The target is a polymerase beta nucleotidyltransferase domain-containing protein from Candidatus Aminicenantes bacterium.

Target sequence: MKALQEAKKLSIVLAKEFPYERAYLFGSVLKKGRFTRHSDIDIVIKDLDETLFLKAYAFLLGKSNFPVDLKPWELLDEHARKKVEGEGVVLDGEG

Starting minibinder sequence: SREAAKEGLKIVSSQGFARVLEAKGRPDTGILVAELFKWPRFAGMPEDDVRAIAEPIVSRYLALVKNHIRNKLEKRAQ

In silico complex, binder last:
Amino acid sequence: MKALQEAKKLSIVLAKEFPYERAYLFGSVLKKGRFTRHSDIDIVIKDLDETLFLKAYAFLLGKSNFPVDLKPWELLDEHARKKVEGEGVVLDGEG
Amino acid sequence: SREAAKEGLKIVSSQGFARVLEAKGRPDTGILVAELFKWPRFAGMPEDDVRAIAEPIVSRYLALVKNHIRNKLEKRAQ
């Protein structure tokens, strides 16, 4: 899966540029089947300073070969947090 | 081990998010546009095209911030 490999590569460089505790890969990139027309790399990032969020988003958009969506963990509601924890893949900058 | 200091920092951080919402106009769209223009992929694009990419991102971010602040206020009322 090229998008999954891309997300792991993105997480390595993101961790070098921005301090955060954890990032999760989530959403359609993990989905089976053939829904790949405009699949986003959905990333949820935990403990990123709010003053850095838009800069980090621009970093990902500048680097990624796939559409990217970035969300801060702290702003998710409880239902969304549980889905990310249950269905997501931890991206810890090591691949 | 200084929980009061950490709690104070969290309160300040939440107020920082509130000030993002209170900024005049859409200063956050302009901020993301400026950040995107630092990247070669976007530097050659018409500003209107970059703004079209940035505007929905900032709008979703602001919506998340508003919801977060609302939830904190509701919890304090409970």

All structures and binding effects here are model predictions, and experiments might show something different.

The effect of L64→M, in the binder's third helix, is predicted to be neutral for binding. Leucine rests against target L75, and methionine keeps that contact while also reaching target K71. Either nonpolar side chain seems to cover this spot adequately, and the starting design remains the baseline.

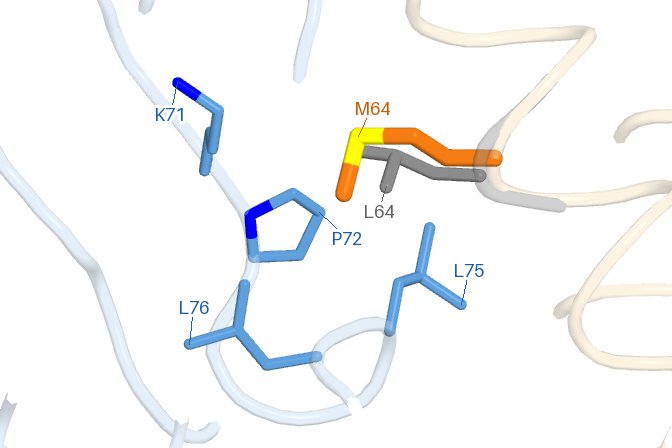
Binder L64→M near target K71, P72, L75 and L76, with the old side chain in gray, the new one in orange and target residues in blue. These views use one predicted model apiece and draw its polar contacts as dashes; the description keeps to bonds found in a majority of the models.

For L32→A/V58→Y, predicted binding drops sharply. In the baseline, binder L32 in the second helix lies against target L54 and A58, and binder V58 in the third helix also meets L54. The variant cannot be placed reliably on the target. Alanine may leave a hollow and tyrosine may crowd a tight space, but their effects cannot be separated. Neither is kept.

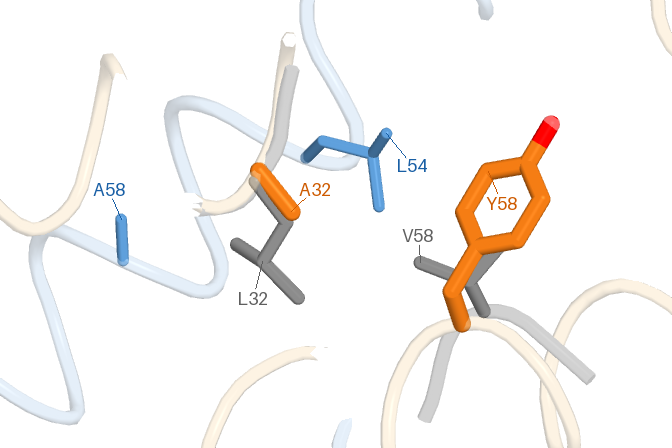
Binder L32→A/V58→Y with target L54 and A58.

Modelled with the target, the I31→M/L36→H variant appears to be a much weaker binder. Both positions are in the second helix, where I31 touches target L54 and L36 touches target A58 and L61. No dependable binding arrangement emerges, so the new contacts are unknown. A polar histidine on this nonpolar patch is a plausible cause, though methionine may also fit poorly. The baseline stands.

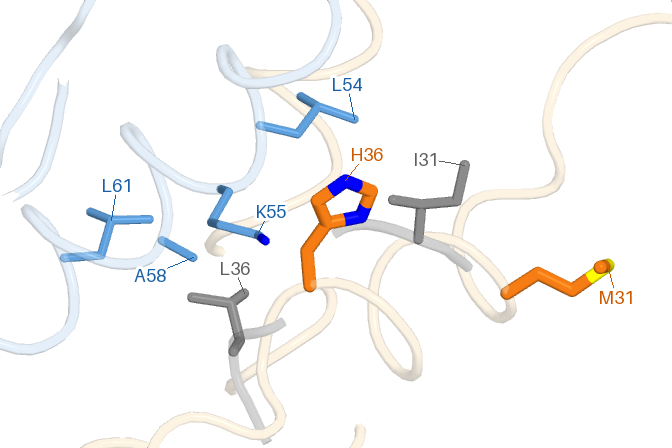
Binder I31→M/L36→H, overlaid on the earlier design's pose, with target L54, K55, A58 and L61.

Compared with the baseline, the computed outcome for Y61→E is a loss. The tyrosine, in the third helix, spans target F53, P72 and L75. Glutamate retains only F53, and binder F17 also loses its contact with L75. A smaller, charged side chain probably cannot replace a ring across this hydrophobic surface, so tyrosine stays.

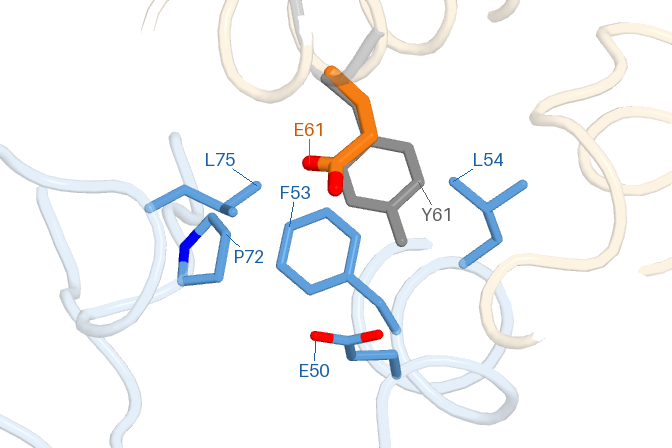
Binder Y61→E among target E50, F53, L54, P72 and L75.

S13→G/Y61→F is predicted to be a setback. Binder S13 in the first helix only grazes target E50, and glycine makes no lasting contact. Phenylalanine keeps the ring's contacts with target F53, P72 and L75, while binder L64 gains target K71, so the contacts do not explain the loss. Glycine may destabilize the helix, or the tyrosine hydroxyl may matter. Both replacements are dropped.

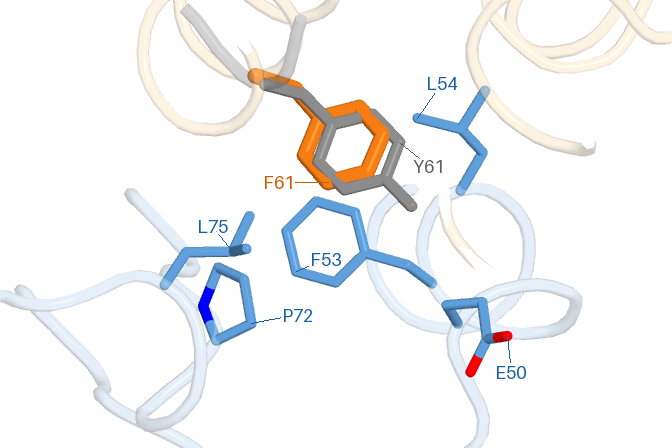
Binder Y61→F among target E50, F53, L54, P72 and L75.

With H68→F in its third helix, the binder is expected to track the baseline closely. Histidine lies against target L75. Phenylalanine does the same and adds target E74, and binder F17 picks up target P72. The wider contact brings no evident advantage, and histidine is retained.

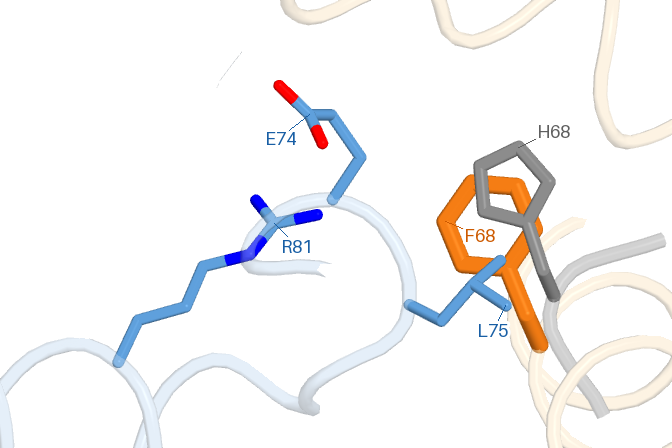
Binder H68→F beside target E74, L75 and R81.

The modelled effect of S13→D/W39→Q is favorable for binding. In the binder's loop, W39 covers target A58, F59, G62 and K63, whereas glutamine touches only A58 and G62. Aspartate gives up serine's faint contact with target E50, and binder L64 gains target K71. The contacts offer no clear reason for the gain. A smaller, polar residue may suit the loop, or aspartate may act through the binder's own fold, but neither replacement is tested alone. This variant becomes the baseline.

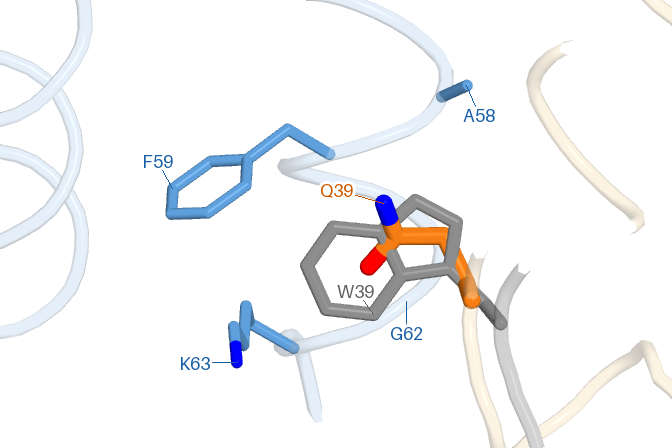
Binder W39→Q with target A58, F59, G62 and K63.

For D28→L, predicted binding increases. Aspartate at this second-helix position hardly reaches target L54, while leucine settles against it. Trading a charge for a nonpolar side chain probably extends the hydrophobic cover that binder I31 and L32 already give that residue. L28 joins D13 and Q39 in the new baseline.

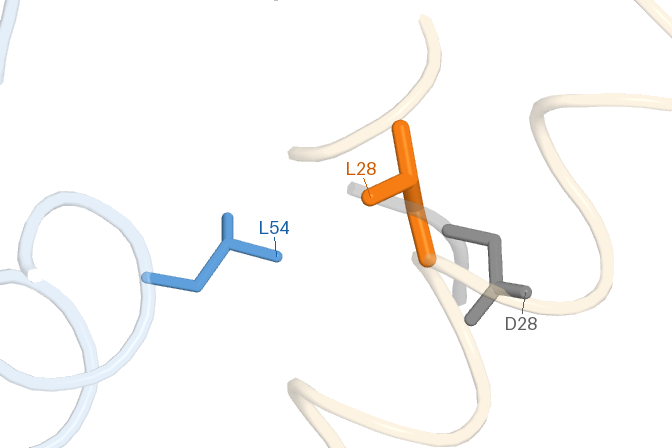
Binder D28→L next to target L54.

In the modelled complex, the R60→K variant seems no different as a binder. Arginine, in the third helix, forms a salt bridge with target D69 and a hydrogen bond to target Y57. Lysine keeps only the salt bridge, which suggests that the hydrogen bond is dispensable while the charge pair holds. The baseline keeps arginine.

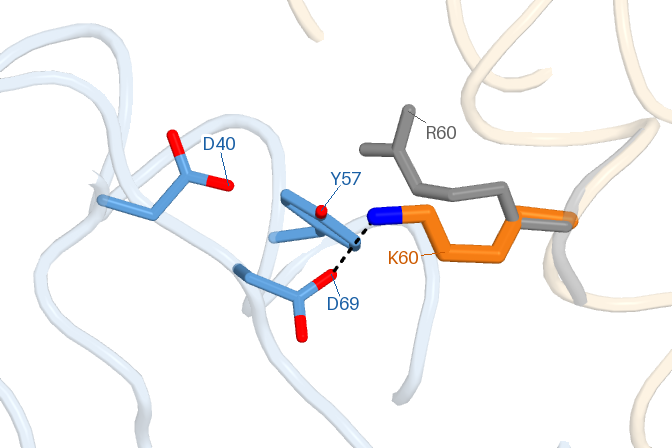
Binder R60→K with target D40, Y57 and D69.

Against the baseline, the predicted outcome for R41→K/I57→V is a wash. In the binder's loop, lysine preserves arginine's hydrogen bonds to the backbone of target L61 and S64, and both it and binder F42 now touch target G62. In the third helix, valine meets target Y57 as isoleucine does. These conservative replacements appear to do the same jobs as the originals, and neither is carried forward.

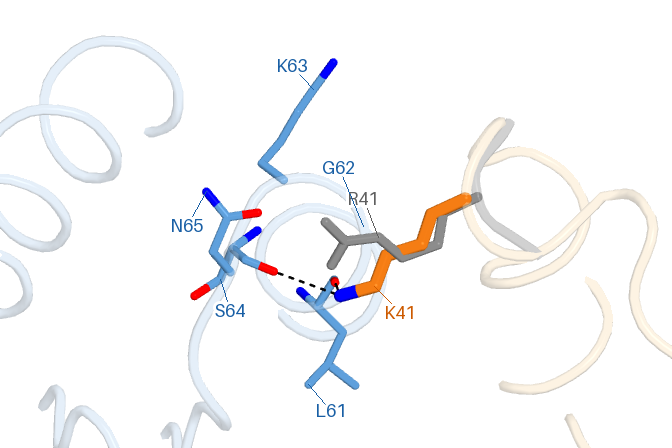
Binder R41→K alongside target L61, G62, K63, S64 and N65.

F42→Y/V65→I is likely to make little difference to modelled binding. Tyrosine keeps the binder loop's contact with target L61 and adds a hydrogen bond to that residue's backbone. In the third helix, isoleucine rests on target L75, which valine only brushes. The new hydrogen bond may merely repay the cost of taking a hydroxyl out of water. The baseline is unchanged.

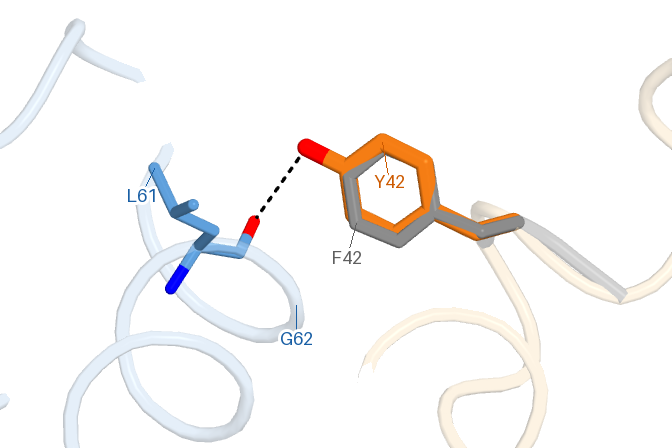
Binder F42→Y near target L61 and G62.

Carrying F42→M, the binder is expected to perform about as well as the baseline. Methionine leans on target L61 just as phenylalanine does, so this loop position does not seem to need an aromatic ring. Phenylalanine stays.

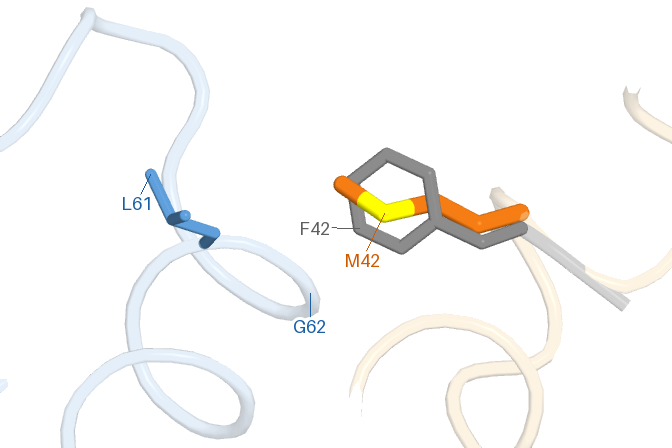
Binder F42→M near target L61 and G62.

The computed effect of H68→N on binding is neutral. Asparagine maintains histidine's contact with target L75. Since phenylalanine gives a similar result, this third-helix position appears tolerant of differences in both size and polarity. The replacement is not adopted.

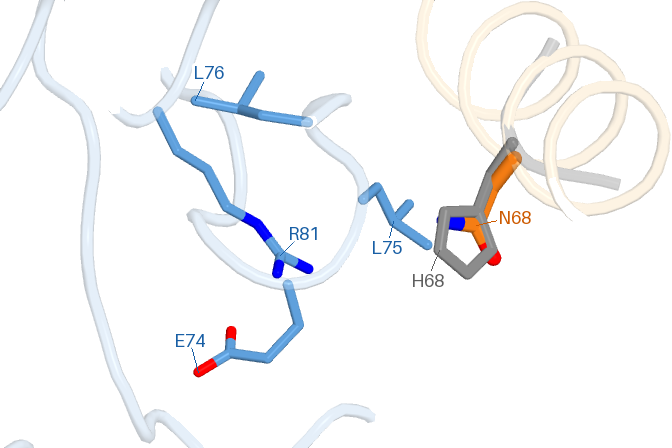
Binder H68→N with target E74, L75, L76 and R81.

For E35→K/L64→F, predicted binding decreases. Binder E35 in the second helix lies against target K55, and lysine touches both K55 and L54. Phenylalanine adds target P72 and L76 to leucine's contacts with K71 and L75. Binder H68 gains a hydrogen bond to the backbone of target L75, but binder Y61 loses touch with that residue. Repulsion between the lysines, or the new ring displacing Y61, could outweigh the added contacts. The pair is discarded.

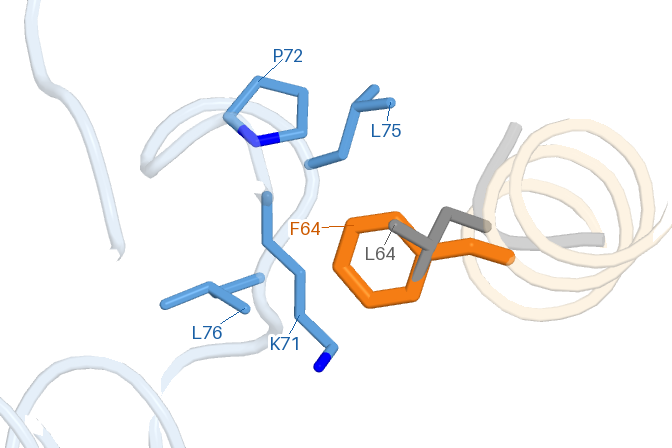
Binder L64→F with target K71, P72, L75 and L76.

Modelled on the target, the E35→Q variant appears to bind much like the baseline. Glutamine lies against target K55 as glutamate does, so a negative charge seems unnecessary here. Whether a positive charge alone is harmful remains open. Glutamate is retained.

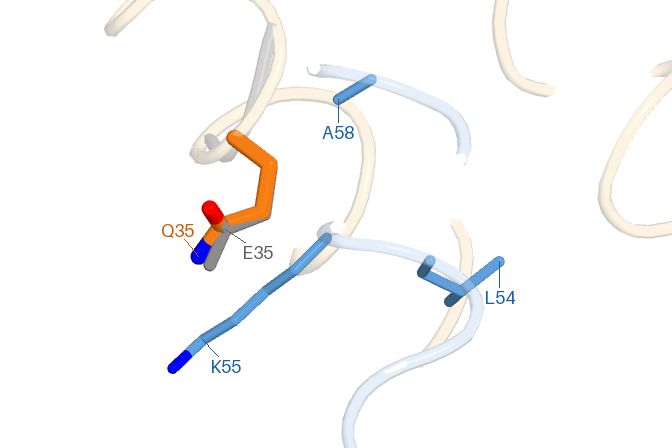
Binder E35→Q beside target L54, K55 and A58.

Relative to the baseline, the predicted outcome for L28→I/L32→I is a large loss. In the second helix, binder I28 only skims target L54, where leucine sits firmly, while I32 still meets target L54 and A58. Isoleucine is similarly hydrophobic but branches closer to the backbone, so shape is the likely problem. The weakened contact alone may not account for so large a drop, and either position could contribute. Both leucines stay.

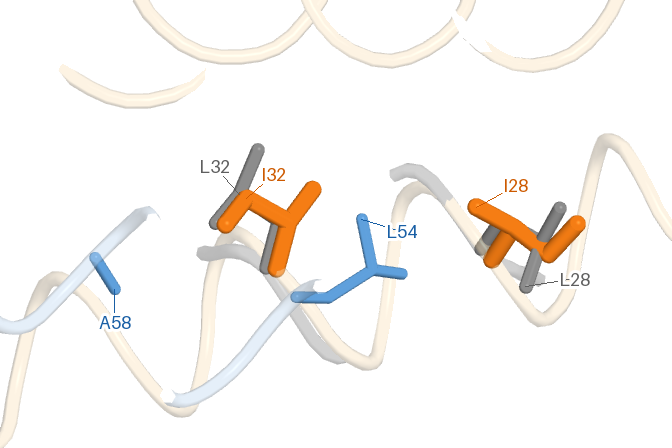
Binder L28→I/L32→I with target L54 and A58.

The best design overall carries S13→D/D28→L/W39→Q. It is predicted to bind far better than the starting design, and its interface is modelled with confidence.

Final sequence: SREAAKEGLKIVDSQGFARVLEAKGRPLTGILVAELFKQPRFAGMPEDDVRAIAEPIVSRYLALVKNHIRNKLEKRAQ

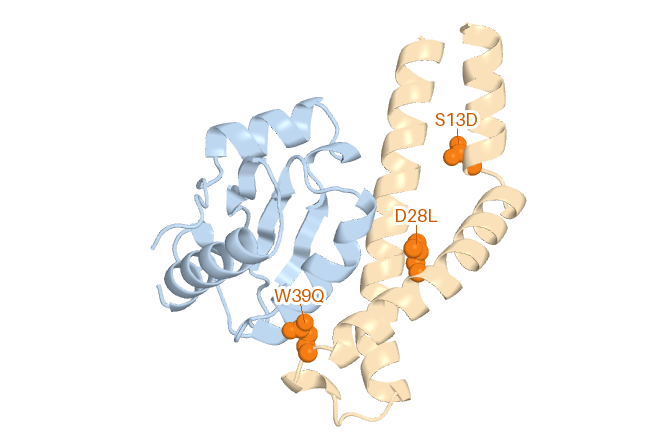
The whole final complex, with the target in pale blue, the binder in pale orange and the side chains changed by S13→D/D28→L/W39→Q as orange spheres.

The predictions favor a closely fitted nonpolar surface over target L54, A58 and L61, supplied by binder L28, I31, L32, L36 and F42. Leucine at 28 is the only replacement shown to help on its own. Beside this patch, they favor keeping binder Y61 against target F53 and L75, supported by leucine or methionine at binder position 64. Glutamine at 39 and aspartate at 13 are favored as a pair, with their separate contributions unknown.

Polar contacts complete the modelled interface. Binder position 41 donates hydrogen bonds to the backbone of target L61 and S64, and position 60 pairs with target D69, with arginine or lysine serving at either. Binder K75 also forms a salt bridge with target E78, though no variant tests it. There is latitude at binder positions 35 (glutamate or glutamine), 42 (an aromatic residue or methionine), 57 (isoleucine or valine) and 68 (histidine, phenylalanine or asparagine).

The changes to avoid most are those that disturb the fit around target L54 and A58, where paired replacements altering size, polarity or branching give the largest predicted losses. Glutamate at binder position 61 is also disfavored, as are the combinations S13→G/Y61→F and E35→K/L64→F. Simply adding contacts around target L75 brings no predicted gain, so side-chain fit appears to matter more than reach.